Scientist: The target is a bacterial Pleckstrin homology domain-containing protein from Bacillaceae. Its site is mostly strands, with neighbouring loops and a little helix, and the binder is an antibody Fv.

The target sequence is: MLSDHSIGYIEVKREIDFYYQMQHIEMQFELQLNLGGITSARHQFDLEHVIDVSHKPFSFGGGILYLHTNQGVFPYNIQVDPTYFIHAFKSLKSKK

The starting design is: VH: QVQLVQSGAEVKKPGSSVKVSCKASGYDFELSFMNWVRQAPGQGLEYLGIILILDDSANYNEKFKGRVTITADKSTSTAYMELSSLRSEDTAVYYCARTYNDVYGPLNLEFVWGQGTMVTVSS VL: DVVMTQSPLSLPVTLGQPASISCRSSQSLLDSFGNTFLYWFQQRPGQSPRRLIYQASNRASGVPDRFSGSGSGTDFTLKISRVEAEDVGVYYCMQDYKGLITFGQGTKLEIK

Predicted structure:
């Protein structure tokens, strides 16, 4: 088993969509990172297909973590500082 | 509604440059990718390059490296493609295309195309 | 660069008959999670390209069920079960697996 790194994120049904959401349901998930790639609740990406990982912080704490992939930009609503996760990603990309 | 509106047709002399604009609306321009593709009359699609707008980094088809420059202006939500040292074989329709994925669906790169800009290079 | 090679480049078809277009990639388009990054586009005369098929075999929204895609790894096929007049145009395979997007040369479908 390669080293796993993870960061928690939430989904709230109305966020990120072009349409109005009718309810706010908060569900907790994790992004998992290893040499094979990044896995979320909805998607799996080969590491080579993740171009970059960036963070737009909220003034209040947390923020949005973005995966920049060959398939577009994928946003994840995080509640913790992602610095260790971003550093882990860049470290694994340099080994590959 | 997502829209890409390109600048109008141009007629250019060989050796000059052209800069085509692509004005985006209806989505978060900064968190997106913009592609440029051309199509010479009666020919297939030819990919020119892409810009990752957030970090302002562009990557080009090697055939055009040194002649093509792709840029973006975040404040006006406008992408640009400039092609220099024009030749008659650069006569083509030039398209911008936004690529994205529906983050709730399967991996499926979606395209929104501009209307195209005809660039004619003739003496 | 991933090279995409289509055949045939010209495809005259009798109205109502099936059509088949092949696409070969210079390397596998399959990732380690089972995704296949192969698309088919249709470009009608005077129009921008329209996506028909994603992930080699899935129809995009609004695409008639007479269009189907198949294949794996490096060899892919687009089929039209019964060609209609509106199907005239150029068909492209495309990959977004590795490097910059690349297109096949195109297959011009005509009614004979």

How should I read the variants?

Colleague: Structures and mutation effects alike are computed predictions, not measurements. Each trial is compared with the template, the best design so far. Numbering runs sequentially along each chain, without an antibody scheme, and binder residues are marked VH or VL.

Scientist: The first trial is VH F33Y, in CDR-H1, where the phenylalanine rests against target Gly72 and Val73. What does a hydroxyl do?

Colleague: The modelled interaction gets much stronger, and this becomes the template. Tyrosine keeps that packing and hydrogen bonds to the backbone of target Thr69 and Gly72. VH Leu54 also reaches target Tyr66, and VH Asn101 bonds to the backbone of target Gln71. The hydroxyl probably anchors a ring that already fits.

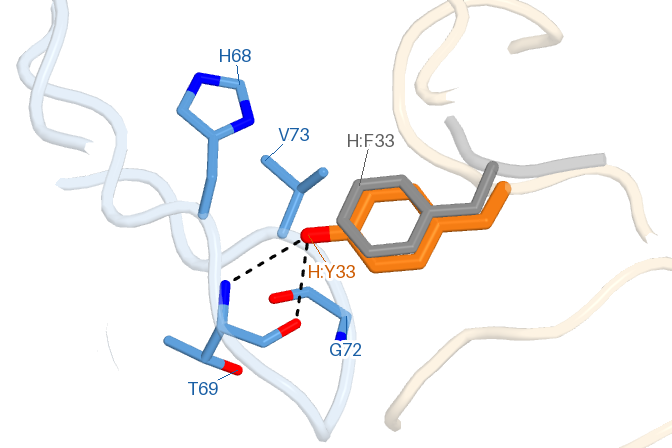
VH F33Y, with the old side chain gray, the new one orange, and target His68, Thr69, Gly72 and Val73 blue. Throughout, dashed lines are the polar contacts of just the one model drawn; some don't hold up in repeat predictions, and the text doesn't count them.

Scientist: Next, VH D55F comes with VL D96T. VH Asp55, in CDR-H2, sits near target Asp52, while VL Asp96, in CDR-L3, hydrogen bonds to target Asn70 and Gln71. How does the pair fare?

Colleague: It is predicted to be helpful, so both mutations carry forward. VH Phe55 lies against target Asp52, Ser54 and His68. VL Thr96 keeps the earlier bonds and adds one from its backbone to target Gln71. Relief of charge repulsion is a plausible reason, but neither mutation can be credited alone.

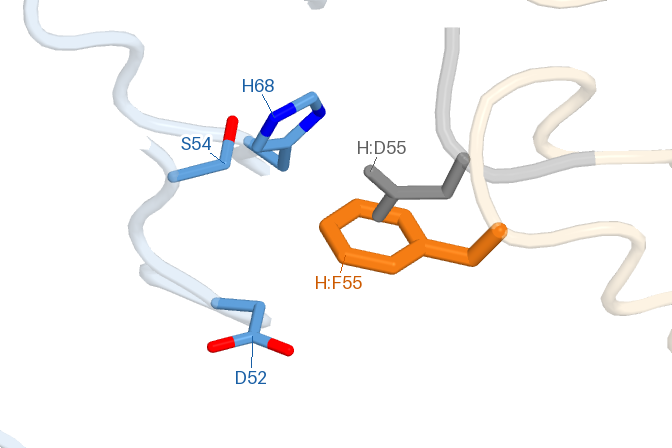
VH D55F beside target Asp52, Ser54 and His68.

Scientist: What about VH L109H? That CDR-H3 leucine touches target Gln71.

Colleague: The predicted effect is strongly negative, and the template stays. Histidine still touches target Gln71, and VL Phe37 gains contact with target Asn70, so the contacts don't explain the loss. Perhaps a rigid, polar ring fits this space poorly.

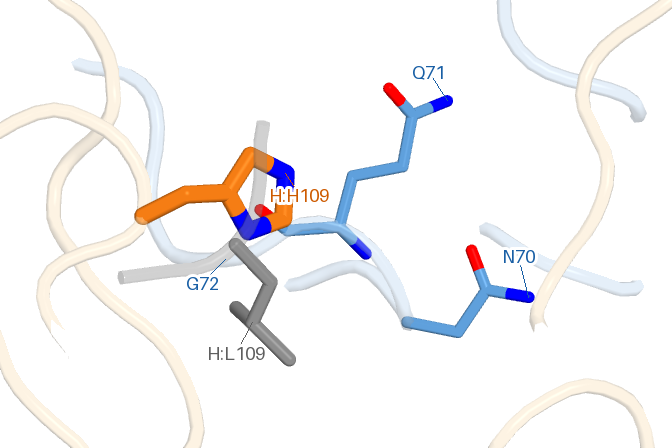
VH L109H with target Asn70, Gln71 and Gly72.

Scientist: Now take VH Y33M with VH Y104R. In the template, VH Tyr33 bonds to the backbone of target Thr69 and covers Gly72 and Val73. VH Tyr104, in CDR-H3, meets target Arg42 through packing and a backbone hydrogen bond.

Colleague: The modelled interaction gets weaker, so neither is kept. VH Met33 retains only the contact with target Gly72. VH Arg104 keeps both interactions with target Arg42 but brings like charges together. Either the lost anchor or repulsion could be responsible, and this trial can't separate them.

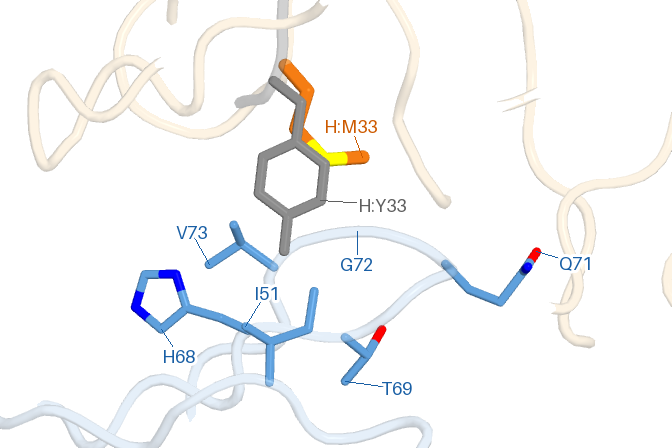
VH Y33M among target residues including Thr69, Gly72 and Val73.

Scientist: VH L31V shortens a CDR-H1 leucine that leans on target Tyr66. Does the length matter?

Colleague: The mutation is predicted to be harmless, but brings no gain, so leucine stays. Valine still reaches target Tyr66, suggesting that either branched hydrophobic side chain can serve against this ring.

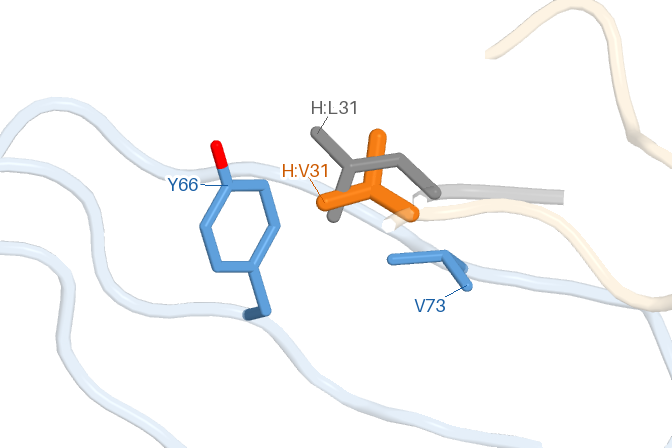
VH L31V near target Tyr66 and Val73.

Scientist: And VH Y33E? It replaces the tyrosine that bonds to target Thr69 and lies over Gly72 and Val73.

Colleague: That is predicted to be very harmful, and tyrosine remains. The variant can't be placed reliably on the target, so its contacts are unknown. Losing the aromatic surface and putting a charge against a nonpolar patch may both be costly.

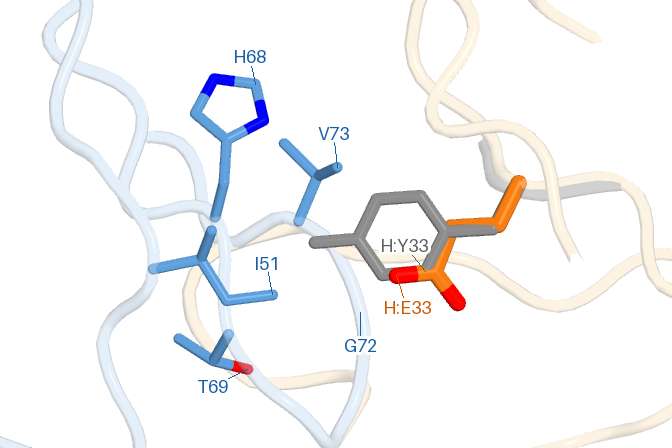
VH Y33E laid onto the template's pose, with target Thr69, Gly72 and Val73.

Scientist: In CDR-L1, VL D31L removes an aspartate close to the similarly charged target Asp46. What follows?

Colleague: The modelled interaction gets much weaker, so the aspartate is retained. No dependable pose emerges, and the template's contacts don't explain the result. The aspartate might support its loop's shape, or leucine might suit these polar surroundings badly. Nearby like charges are not always a flaw to remove.

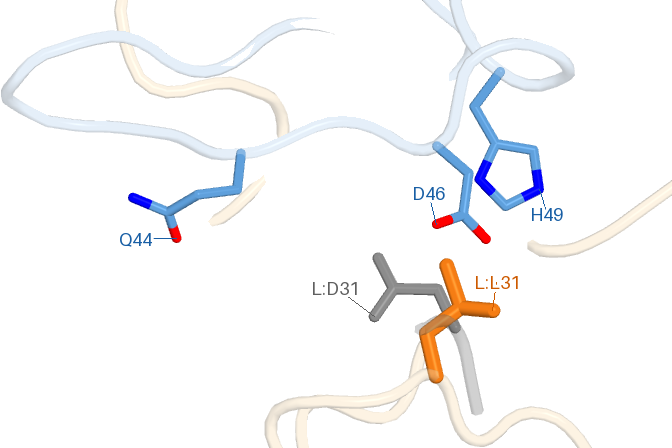
VL D31L superimposed on the template's pose, near target Gln44, Asp46 and His49.

Scientist: VL G99L adds a side chain in CDR-L3, where glycine has no consistent contact with the target. What is the effect?

Colleague: The predicted effect is positive, and the mutation joins the template. Leucine settles against target Ile51. Two aliphatic side chains can shield each other from water, which probably extends the hydrophobic part of the interface.

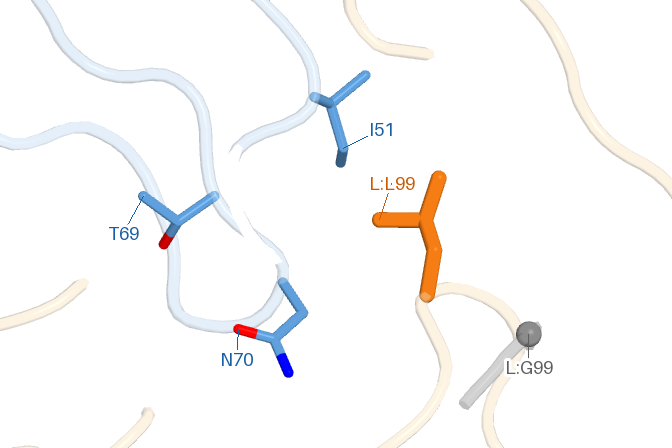
VL G99L alongside target Ile51, Thr69 and Asn70.

Scientist: How about VH F55I? The phenylalanine there contacts target Asp52, Ser54 and His68.

Colleague: It is predicted to be helpful, and isoleucine carries forward. It touches target Asp52 and His68 but no longer Ser54. Elsewhere, VH Tyr33 regains its bond to the backbone of target Gly72, VH Leu54 meets target Tyr66, and VL Phe33 meets target Asp46. A smaller, still uncharged side chain may let the surrounding loops seat better.

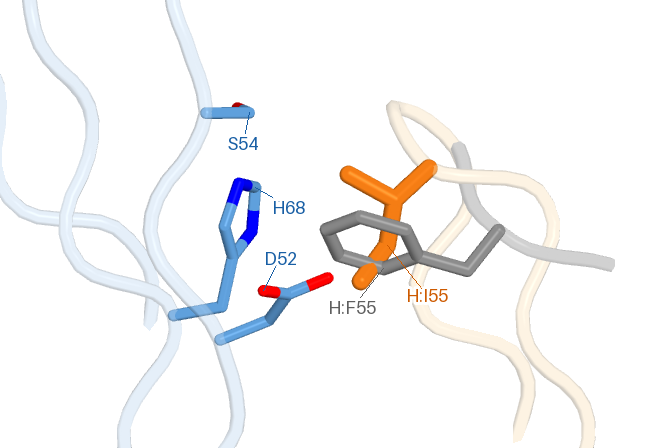
VH F55I with target Asp52, Ser54 and His68.

Scientist: Another trial combines VH Y104S and VL Y97E. VH Tyr104 rests on target Arg42. VL Tyr97, in CDR-L3, lies against target Glu48 and His49, with its backbone bonded to His49 and Asn70.

Colleague: The predicted effect is neutral, and the template keeps both tyrosines. VH Ser104 bonds to target Arg42 through its backbone. VL Glu97 touches and hydrogen bonds to target His49 and keeps the backbone bond to Asn70, but sits near the negative Glu48. Gains and losses may cancel, or neither ring may matter much.

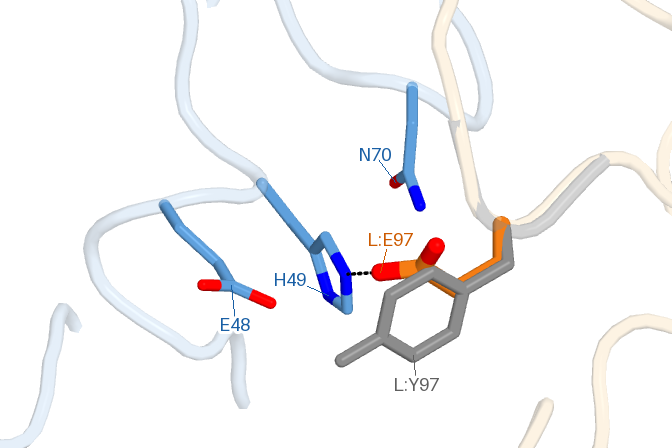
VL Y97E beside target Glu48, His49 and Asn70.

Scientist: VH V103N puts a polar residue in CDR-H3, where valine contacts target Phe74 and Pro75. How does that compare?

Colleague: The modelled interaction stays about the same, so valine remains. Asparagine touches target Pro75 but loses Phe74. That contact seems dispensable, perhaps because VH Asn101 and VH Leu107 also cover the ring.

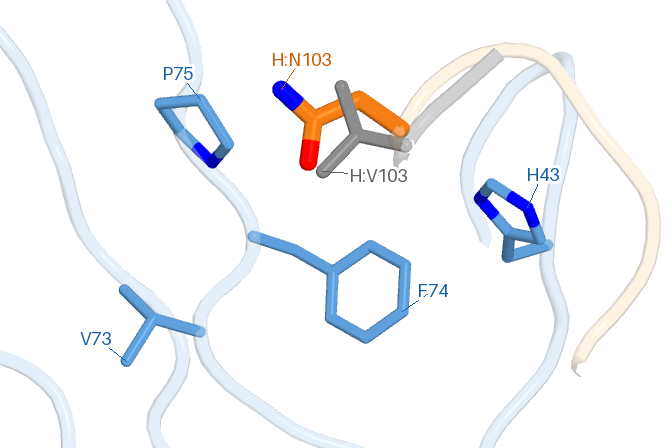
VH V103N near target His43, Val73, Phe74 and Pro75.

Scientist: What of VH L54Y with VL S32K? The CDR-H2 leucine sits against target Tyr66 and His68, and the CDR-L1 serine bonds to target Asp46 through both backbone and side chain.

Colleague: Together they are predicted to make little difference, and neither is adopted. VH Tyr54 keeps the same partners. VL Lys32 forms a salt bridge with target Asp46 and bonds to the backbone of target Gly36. Meanwhile, VH Ile55 loses contact with target Asp52, and VL Asp31 is no longer near target Asp46. The new interactions may simply replace the old.

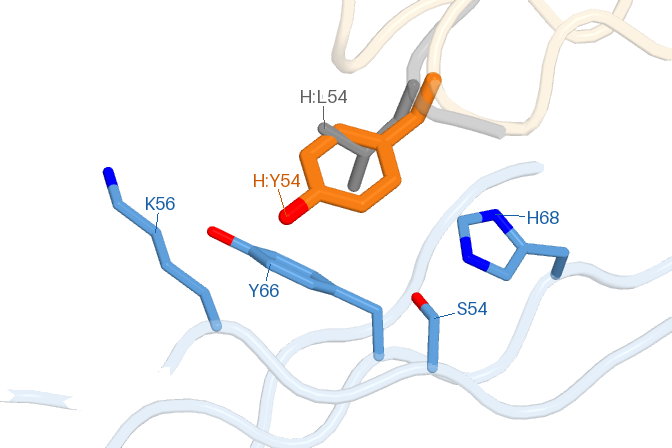
VH L54Y among target Ser54, Lys56, Tyr66 and His68.

Scientist: Suppose VH Y104R comes alone, replacing the tyrosine against target Arg42?

Colleague: It is predicted to be harmless, with no reason to change the template. Arginine lies against target Arg42 and bonds to it through its backbone, despite the shared charge. This points to VH Y33M as the likelier cause of the earlier pair's loss, although the template has changed in between.

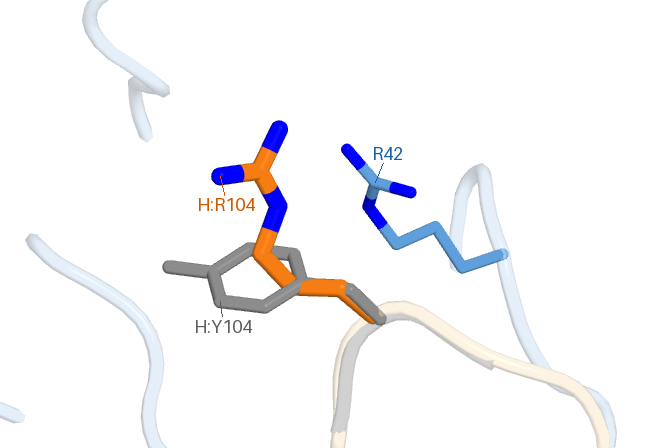
VH Y104R next to target Arg42.

Scientist: VH L109T returns to the leucine touching target Gln71. What does threonine do?

Colleague: The modelled interaction is essentially unchanged, and leucine is retained. Threonine hydrogen bonds to target Gln71, but VL Tyr39 loses its bond to that residue. VL Phe37 also loses contact with target His49, and VL Thr96 its backbone bond to target Asn70. This looks like an even trade, and suggests that histidine's problem is shape or bulk more than polarity.

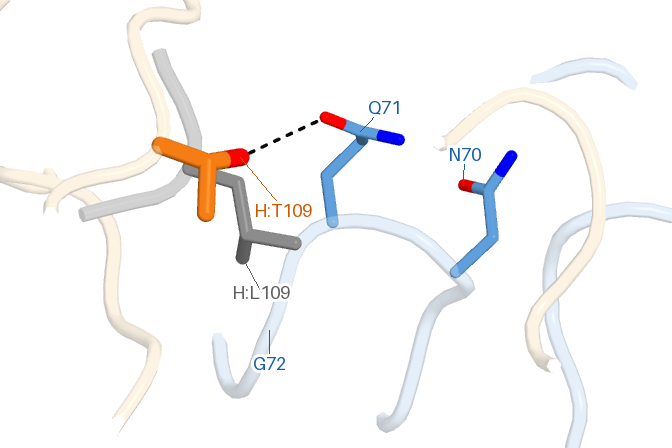
VH L109T beside target Asn70, Gln71 and Gly72.

Scientist: And VH V103Y, which enlarges the residue against target Phe74 and Pro75?

Colleague: The predicted effect is neutral, so the template stands. Tyrosine hydrogen bonds to target Glu11 and contacts Glu11, Arg42, Pro75 and Tyr76, while Phe74 drops out. The wider reach brings no evident benefit, possibly because stripping water from charged residues offsets the added contact.

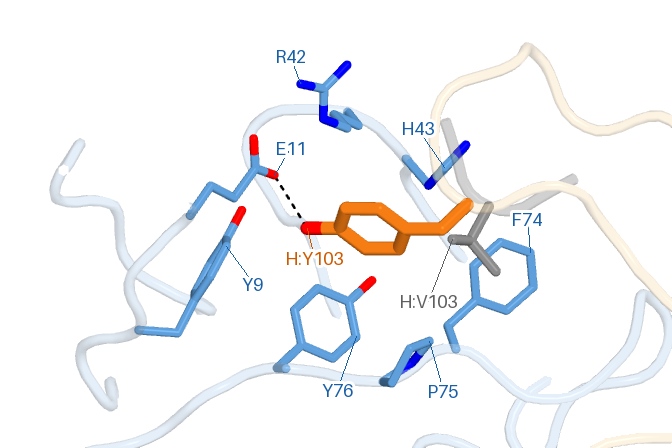
VH V103Y with target residues including Glu11, Arg42, Pro75 and Tyr76.

Scientist: Which design ranks best overall?

Colleague: The one carrying VH F33Y, VH D55I, VL D96T and VL G99L relative to the start. Its modelled interaction is much stronger than the starting design's, and its interface is predicted with confidence.

Its sequence is: VH: QVQLVQSGAEVKKPGSSVKVSCKASGYDFELSYMNWVRQAPGQGLEYLGIILILIDSANYNEKFKGRVTITADKSTSTAYMELSSLRSEDTAVYYCARTYNDVYGPLNLEFVWGQGTMVTVSS VL: DVVMTQSPLSLPVTLGQPASISCRSSQSLLDSFGNTFLYWFQQRPGQSPRRLIYQASNRASGVPDRFSGSGSGTDFTLKISRVEAEDVGVYYCMQTYKLLITFGQGTKLEIK

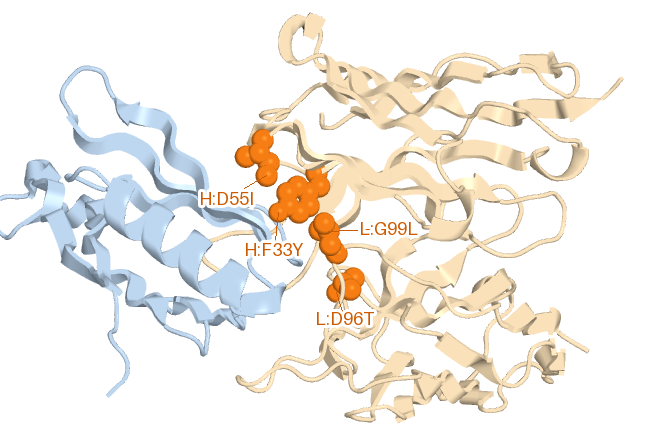
The whole final complex, with the target pale blue, the binder pale orange and side chains that differ from the start as orange spheres.

Scientist: So what does this target want from a binder?

Colleague: The predictions most clearly favor tyrosine at VH 33, with its ring on target Gly72 and Val73 and its hydroxyl bonded to the target backbone. They also favor a compact hydrophobic residue at VH 55, beside target Asp52 and His68, and leucine at VL 99 against target Ile51.

Target Gln71 is a hub, with hydrogen bonds from VH Asn101, VL Tyr39 and VL Thr96, though that threonine's own contribution is never isolated. VH Leu107 and VL Phe33 provide broad packing around target Phe45, but neither is varied. VH 31, 103 and 104 tolerate the single substitutions tried, and extra contacts at VH 103 earn nothing.

The predictions argue against glutamate and probably methionine at VH 33, against histidine at VH 109, where leucine or threonine serves, and against exchanging VL Asp31 for leucine, however awkward its charge looks.